# Shaping an antibody interface against YafQ

Target, the bacterial mRNA interferase YafQ: MYTLRMQGKFKRDLKLCAKRGYDMSLMWYAAGMLYETGILPPMYLTHRLKGKFSGYYECHITPDWLLIWYISGNEIVFVSTGTHSDLLDR

Starting antibody Fv: VH: EVQLVESGAEVKKPGSSVKVSCKASGGTFSSSFISWVRQAPGQGLEWMGRIFVRYGQTRYAQKFQGRVTITADESTSTAYMELSSLRSEDTAVYYCARSNYDDFGAAFEYWGQGTTVTVSS VL: QSALTQPASVSGSLGQSVTISCTGTSSDVVIGLFVSWYQQHPGKAPNLMIYDDDRASGVSNRFSGSKSGNTASLTISGLQAEDEADYYCSSLASNFRVVFGGGTKLTVL

Antibody residues are marked HC (heavy chain) or LC (light chain) and numbered sequentially along each chain; unmarked residues are YafQ's. All structures and binding outcomes were computed, not measured.

The site was largely helical. HC Phe33, HC Phe104 and LC Phe96 gathered around target Trp28, while salt bridges joined HC Arg54 to Asp23, HC Arg59 to Glu36, and LC aspartates to Lys11 and Lys15. Each trial was compared with the reference, the best design so far.

## Trial 1

Under HC tyrosine 101 to leucine and LC leucine 33 to tryptophan, predicted affinity went down. HC Tyr101 had rested against Met24 and Ser25, and LC Leu33 against Arg5 and Met6. The variant could not be placed reliably, leaving the cause open.

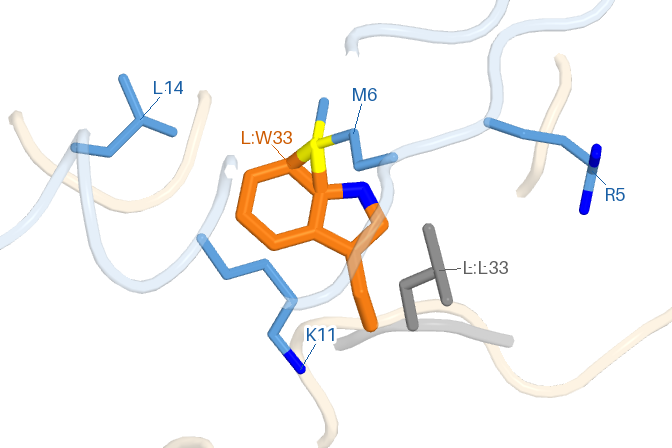
LC leucine 33 to tryptophan near Arg5, Met6 and Lys11, with the old side chain gray, the new orange and target residues blue. Here and below, any dashes link polar atoms that lie close in one sampled model; the text goes by what most predictions agree on, which may be fewer bonds.

## Trial 2

The variant with HC tyrosine 101 to phenylalanine and LC serine 94 to valine was a weaker predicted binder than the reference. Each edit removed a hydroxyl, one near Met24, the other near Leu4. No dependable model showed whether either mattered.

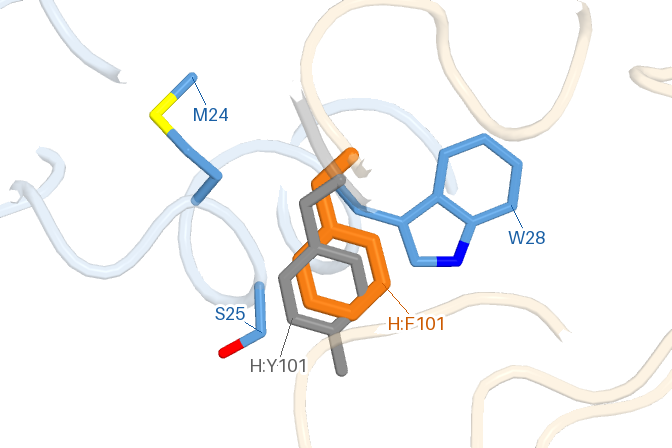
HC tyrosine 101 to phenylalanine near Met24, Ser25 and Trp28.

## Trial 3

Relative to the reference, HC phenylalanine 104 to alanine and LC leucine 33 to lysine made a poorer predicted binder. The ring had touched Met6, Leu14 and Trp28. The new lysine may have repelled Lys11, but the variant's placement was uncertain.

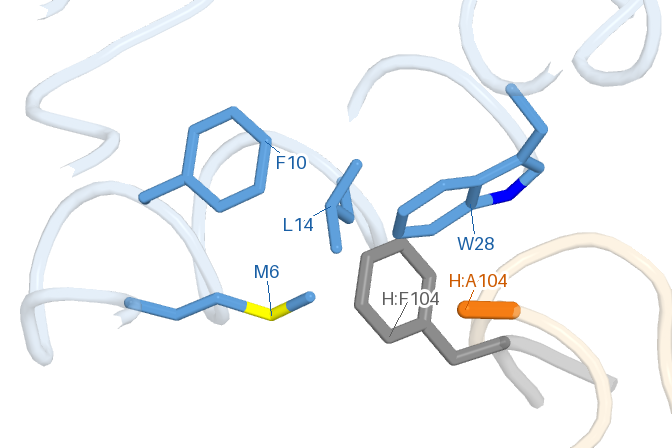
HC phenylalanine 104 to alanine near Met6, Leu14 and Trp28.

## Trial 4

With LC aspartate 52 to glutamine and LC phenylalanine 96 to valine, computed affinity fell. The edits removed a charge paired with Lys11 and a ring lying against Leu4, Trp28, Ala31 and Gly32. Either loss could have mattered; no trustworthy structure emerged.

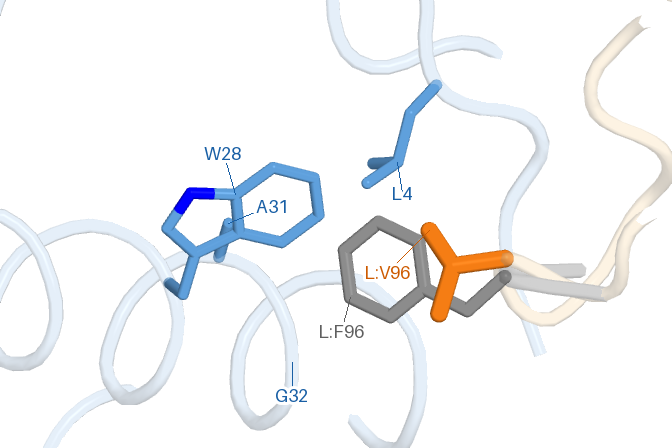
LC phenylalanine 96 to valine, overlaid on the earlier pose, near Leu4, Trp28 and Ala31.

## Trial 5

The HC tyrosine 55 to phenylalanine variant was about level with the reference in predicted binding. The tyrosine had grazed Ser25 and Leu26, whereas phenylalanine settled against Tyr29. Elsewhere, LC Asp53 lost its bridge to Lys15 and LC Asn95 its packing with Tyr35, perhaps cancelling the gain. The starting design remained the reference.

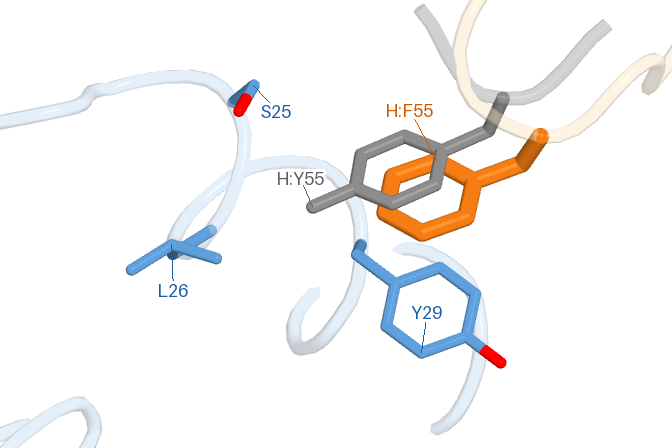
HC tyrosine 55 to phenylalanine near Ser25, Leu26 and Tyr29.

## Trial 6

HC arginine 59 to lysine and HC tyrosine 101 to histidine made a poorer predicted binder. Lysine kept the charge that had paired with Glu36 but shortened its reach, and histidine offered Met24 a smaller ring. The new contacts could not be established.

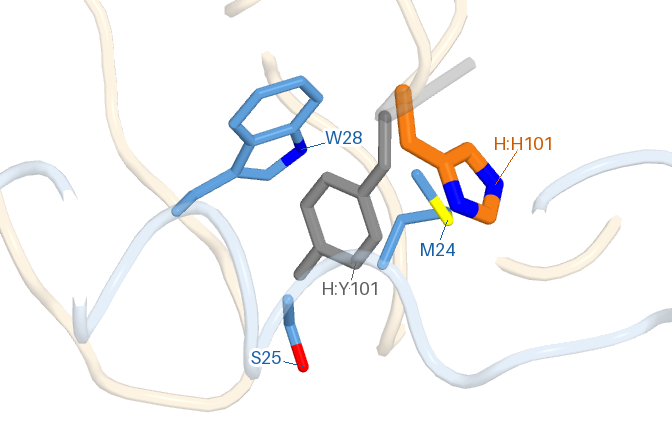
HC tyrosine 101 to histidine near Met24, Ser25 and Trp28.

## Trial 7

Under LC phenylalanine 34 to leucine and LC aspartate 54 to proline, expected affinity dropped. The ring had leaned on Lys11 and the acid had paired with Lys15. Proline might also have strained the loop, though no reliable model confirmed this.

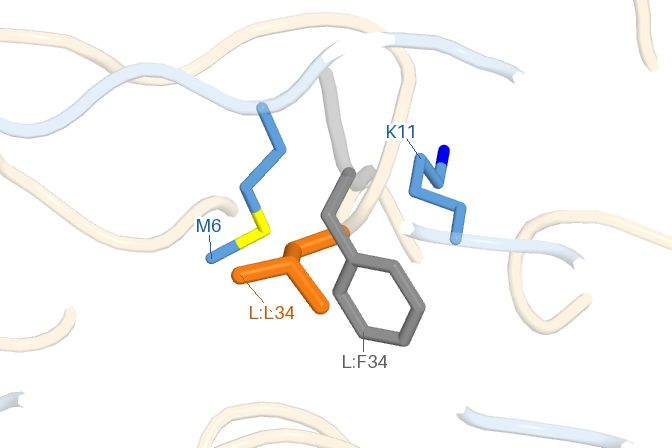
LC phenylalanine 34 to leucine, overlaid on the earlier pose, near Met6 and Lys11.

## Trial 8

The variant with HC arginine 54 to lysine and HC phenylalanine 104 to alanine was a stronger predicted binder and became the reference. HC Lys54 kept the Asp23 bridge without the hydrogen bond to Ser25, and HC Ala104 touched only Trp28. LC Phe34 now reached Trp28, while LC Asn95 and LC Phe96 made new contacts with Tyr35.

Removing bulk may have let the light chain settle differently. The same alanine had appeared in trial 3, so its accompanying edit evidently mattered.

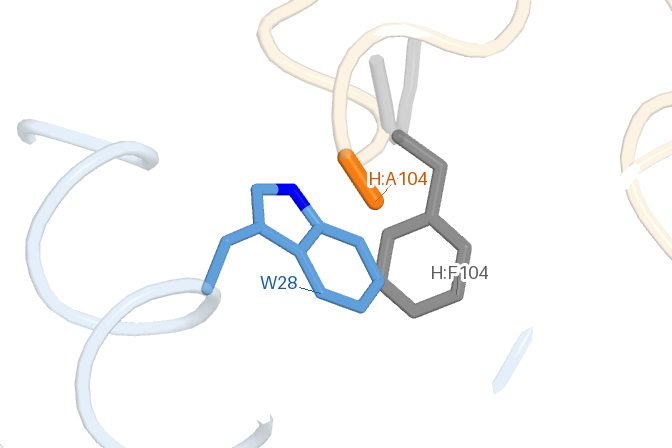
HC phenylalanine 104 to alanine near Trp28, with the earlier binder overlaid on the new pose.

## Trial 9

LC leucine 92 to isoleucine and LC serine 94 to aspartate made a poorer predicted binder. LC Ser94 had formed a backbone-to-backbone hydrogen bond with Leu4; aspartate lay against Thr3 instead. Neither residue at LC 92 touched YafQ steadily. Lost contacts with Tyr29, Trp28 and Lys11 suggested a wider shift.

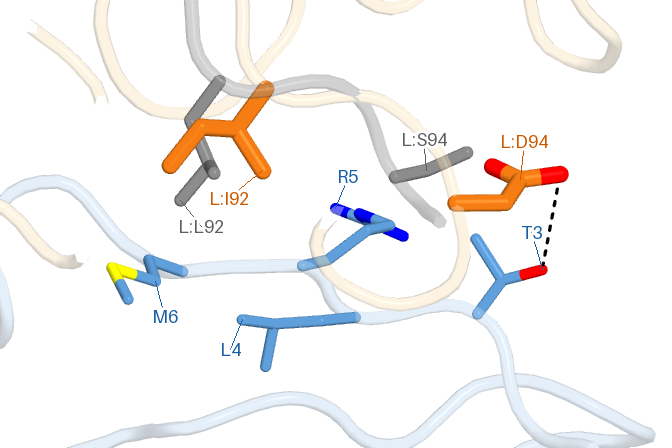
LC serine 94 to aspartate and LC leucine 92 to isoleucine, with Thr3 and Leu4.

## Trial 10

Under LC serine 94 to tryptophan, predicted affinity fell sharply. The backbone bond to Leu4 required a close approach, which a bulky indole probably obstructed, although the variant's position remained unresolved.

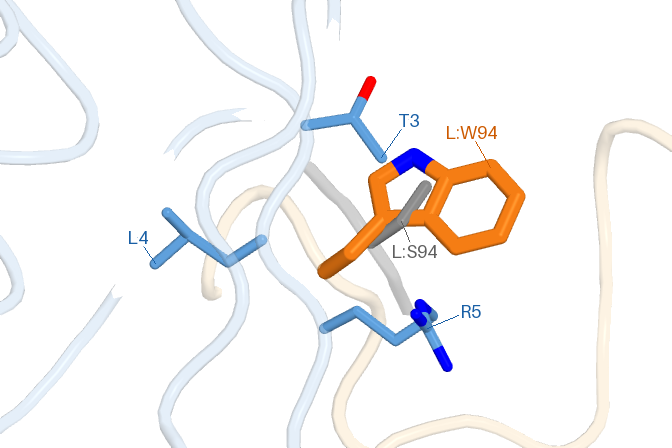
LC serine 94 to tryptophan near Thr3, Leu4 and Arg5.

## Trial 11

The variant with HC tyrosine 55 to phenylalanine and LC leucine 33 to glutamate was a stronger predicted binder, and both edits were kept. LC Glu33 preserved the packing with Met6, hydrogen-bonded to its backbone and bridged to Lys11. HC Phe55 touched Ser25 as well as Tyr29. Trial 5 pointed toward glutamate as the contributor, but on a different reference.

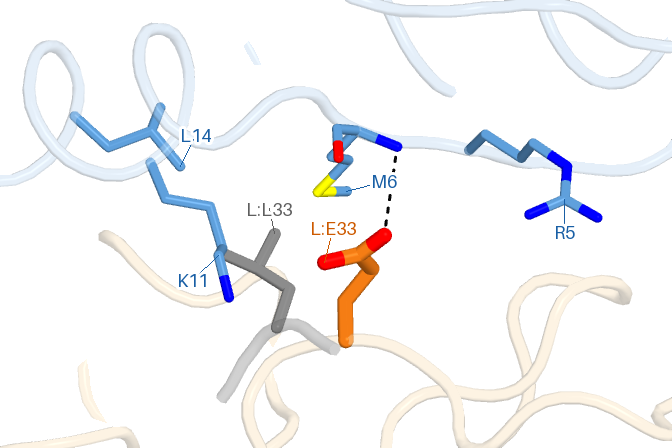
LC leucine 33 to glutamate near Met6 and Lys11.

## Trial 12

HC arginine 59 to histidine, with LC glutamate 33 to alanine, LC phenylalanine 34 to tyrosine and LC aspartate 53 to alanine, made a poorer predicted binder. The first two edits removed bridges to Glu36 and Lys11, and LC Tyr34 missed Leu14 and Trp28. These losses plausibly outweighed extra packing by LC Phe96.

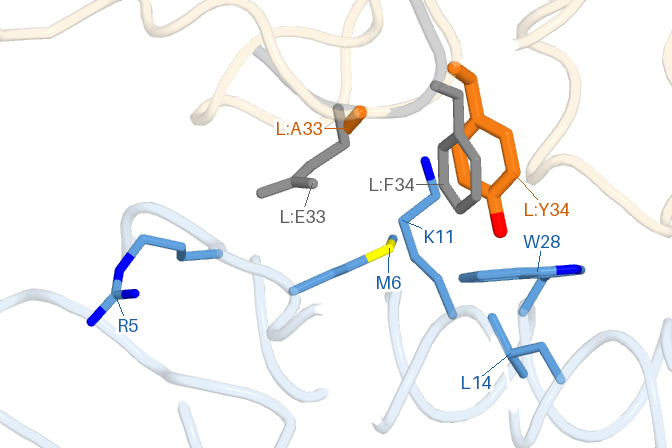
LC phenylalanine 34 to tyrosine and LC glutamate 33 to alanine, with Met6, Lys11, Leu14 and Trp28.

## Trial 13

Under HC arginine 59 to histidine, HC tyrosine 101 to aspartate, LC phenylalanine 34 to leucine and LC phenylalanine 96 to tyrosine, computed affinity dropped steeply. The edits altered the partner of Glu36 and three residues contacting Trp28. Without a credible structure, their effects could not be traced.

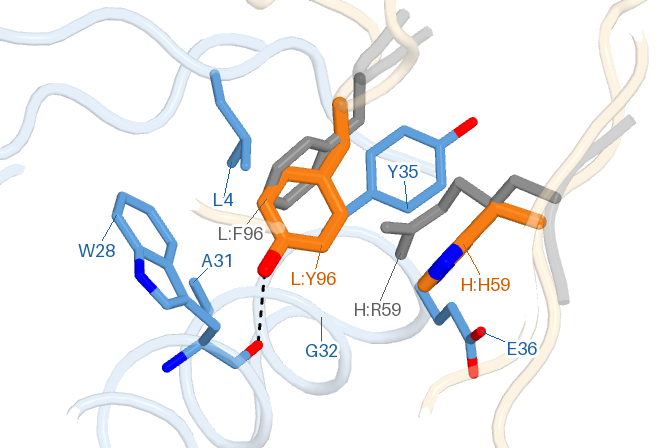
LC phenylalanine 96 to tyrosine and HC arginine 59 to histidine, with Trp28, Tyr35 and Glu36.

## Trial 14

The HC phenylalanine 52 to methionine variant was a stronger predicted binder and became the reference. Methionine kept the ring's contacts with Ser25, Trp28 and Tyr29. Its flexibility may have helped its neighbours fit: HC Phe55 reached Leu26 and HC Gln57 reached Tyr29, although HC Lys54 lost a hydrogen bond to Ser25.

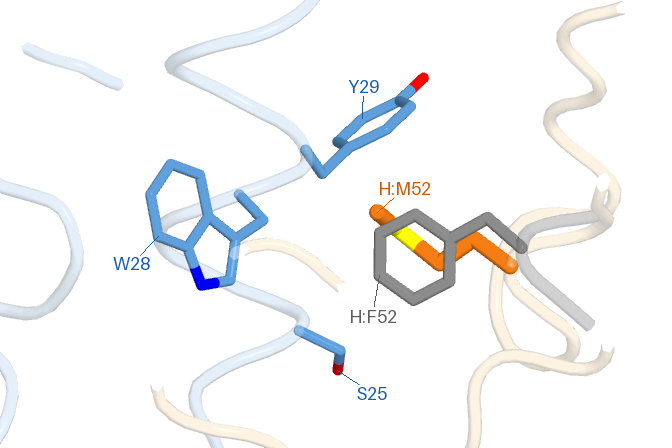
HC phenylalanine 52 to methionine near Ser25, Trp28 and Tyr29.

## Trial 15

HC tyrosine 101 to valine and LC glutamate 33 to aspartate made a poorer predicted binder. Valine retained the Met24 contact and the backbone hydrogen bond to Trp28. Aspartate still paired with Lys11 but no longer reached Met6, suggesting that the acid's length mattered.

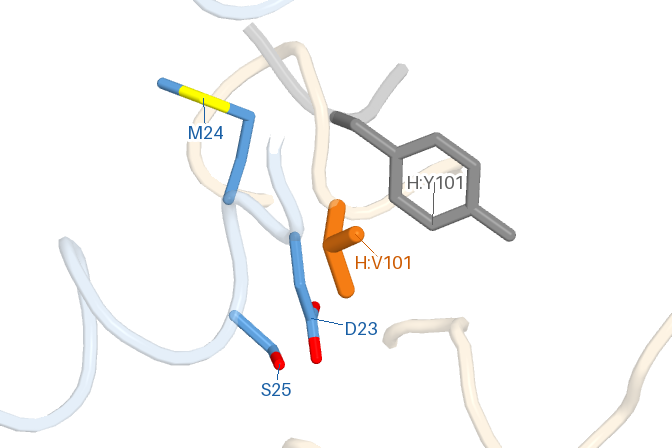
HC tyrosine 101 to valine near Asp23, Met24 and Ser25.

## Trial 16

With HC phenylalanine 33 to glutamine and HC arginine 59 to aspartate, modelled affinity declined. Glutamine only brushed Trp28, where the ring had packed, and aspartate replaced the Glu36 bridge with a like charge. Both changes were plausible costs, as was the packing that HC Met52 lost with Ser25 and Tyr29.

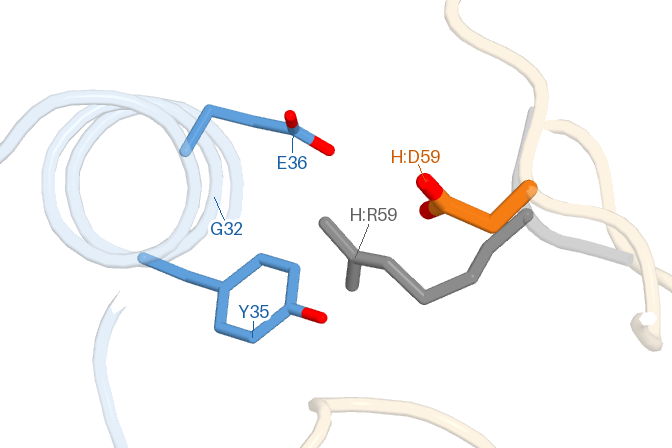
HC arginine 59 to aspartate near Tyr35 and Glu36.

## Trial 17

The variant with HC glutamine 57 to glutamate, HC tyrosine 101 to valine, HC aspartate 103 to arginine and LC valine 30 to aspartate was a stronger predicted binder, and all four edits were kept. HC Glu57 and HC Val101 preserved existing contacts, and LC Asp30 made no steady one. HC Arg103 lay against Lys15 despite their like charges. The contacts did not clearly explain the gain.

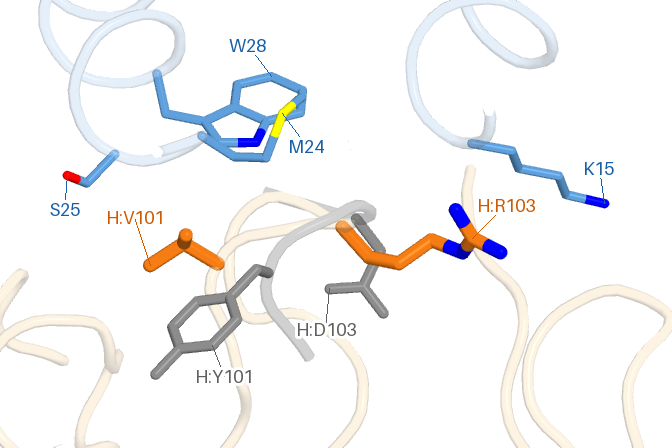
HC tyrosine 101 to valine and HC aspartate 103 to arginine, with Lys15, Met24 and Trp28.

## Trial 18

Relative to the reference, HC glutamate 57 to leucine and LC phenylalanine 96 to isoleucine made a poorer predicted binder. Leucine still touched Tyr29. Isoleucine kept Leu4 and Tyr35 but lost Trp28 and Ala31, suggesting that it was too small to span this patch.

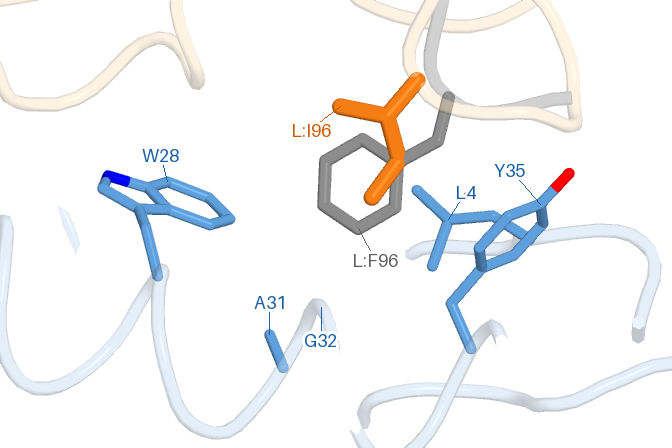
LC phenylalanine 96 to isoleucine near Leu4, Trp28, Ala31 and Tyr35.

## What the predictions favored

The best design came from trial 17 and was predicted to bind far better than the start: VH: EVQLVESGAEVKKPGSSVKVSCKASGGTFSSSFISWVRQAPGQGLEWMGRIMVKFGETRYAQKFQGRVTITADESTSTAYMELSSLRSEDTAVYYCARSNVDRAGAAFEYWGQGTTVTVSS VL: QSALTQPASVSGSLGQSVTISCTGTSSDVDIGEFVSWYQQHPGKAPNLMIYDDDRASGVSNRFSGSKSGNTASLTISGLQAEDEADYYCSSLASNFRVVFGGGTKLTVL

It carried HC Met52, HC Lys54, HC Phe55, HC Glu57, HC Val101, HC Arg103, HC Ala104, LC Asp30 and LC Glu33.

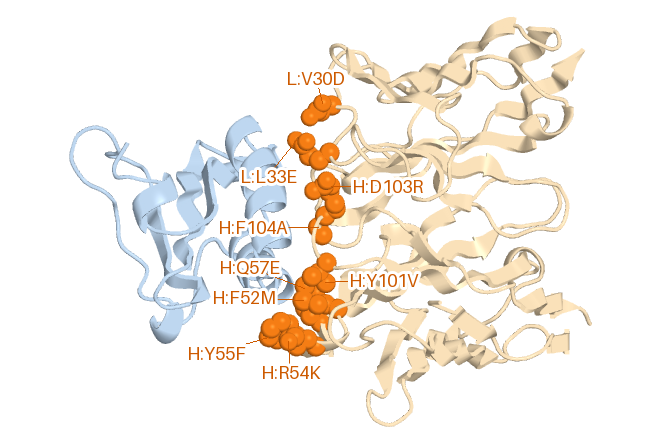
The final complex, with YafQ pale blue, the antibody pale orange and changed side chains as orange spheres.

The predictions favored hydrophobic packing around Trp28, with phenylalanines at HC 33, LC 34 and LC 96, a small residue at HC 104 and a flexible methionine at HC 52. HC 101 needed no ring to hold Met24. Around this core, they favored positive side chains at HC 54 and HC 59, facing Asp23 and Glu36, light-chain acids near Lys15, and an acid at LC 33 long enough to reach both Lys11 and Met6.

They disfavored bulk at LC 94, where serine allowed backbone pairing with Leu4. Less certainly, because those edits came in combinations, they also disfavored shrinking the light-chain rings or placing an acid opposite Glu36.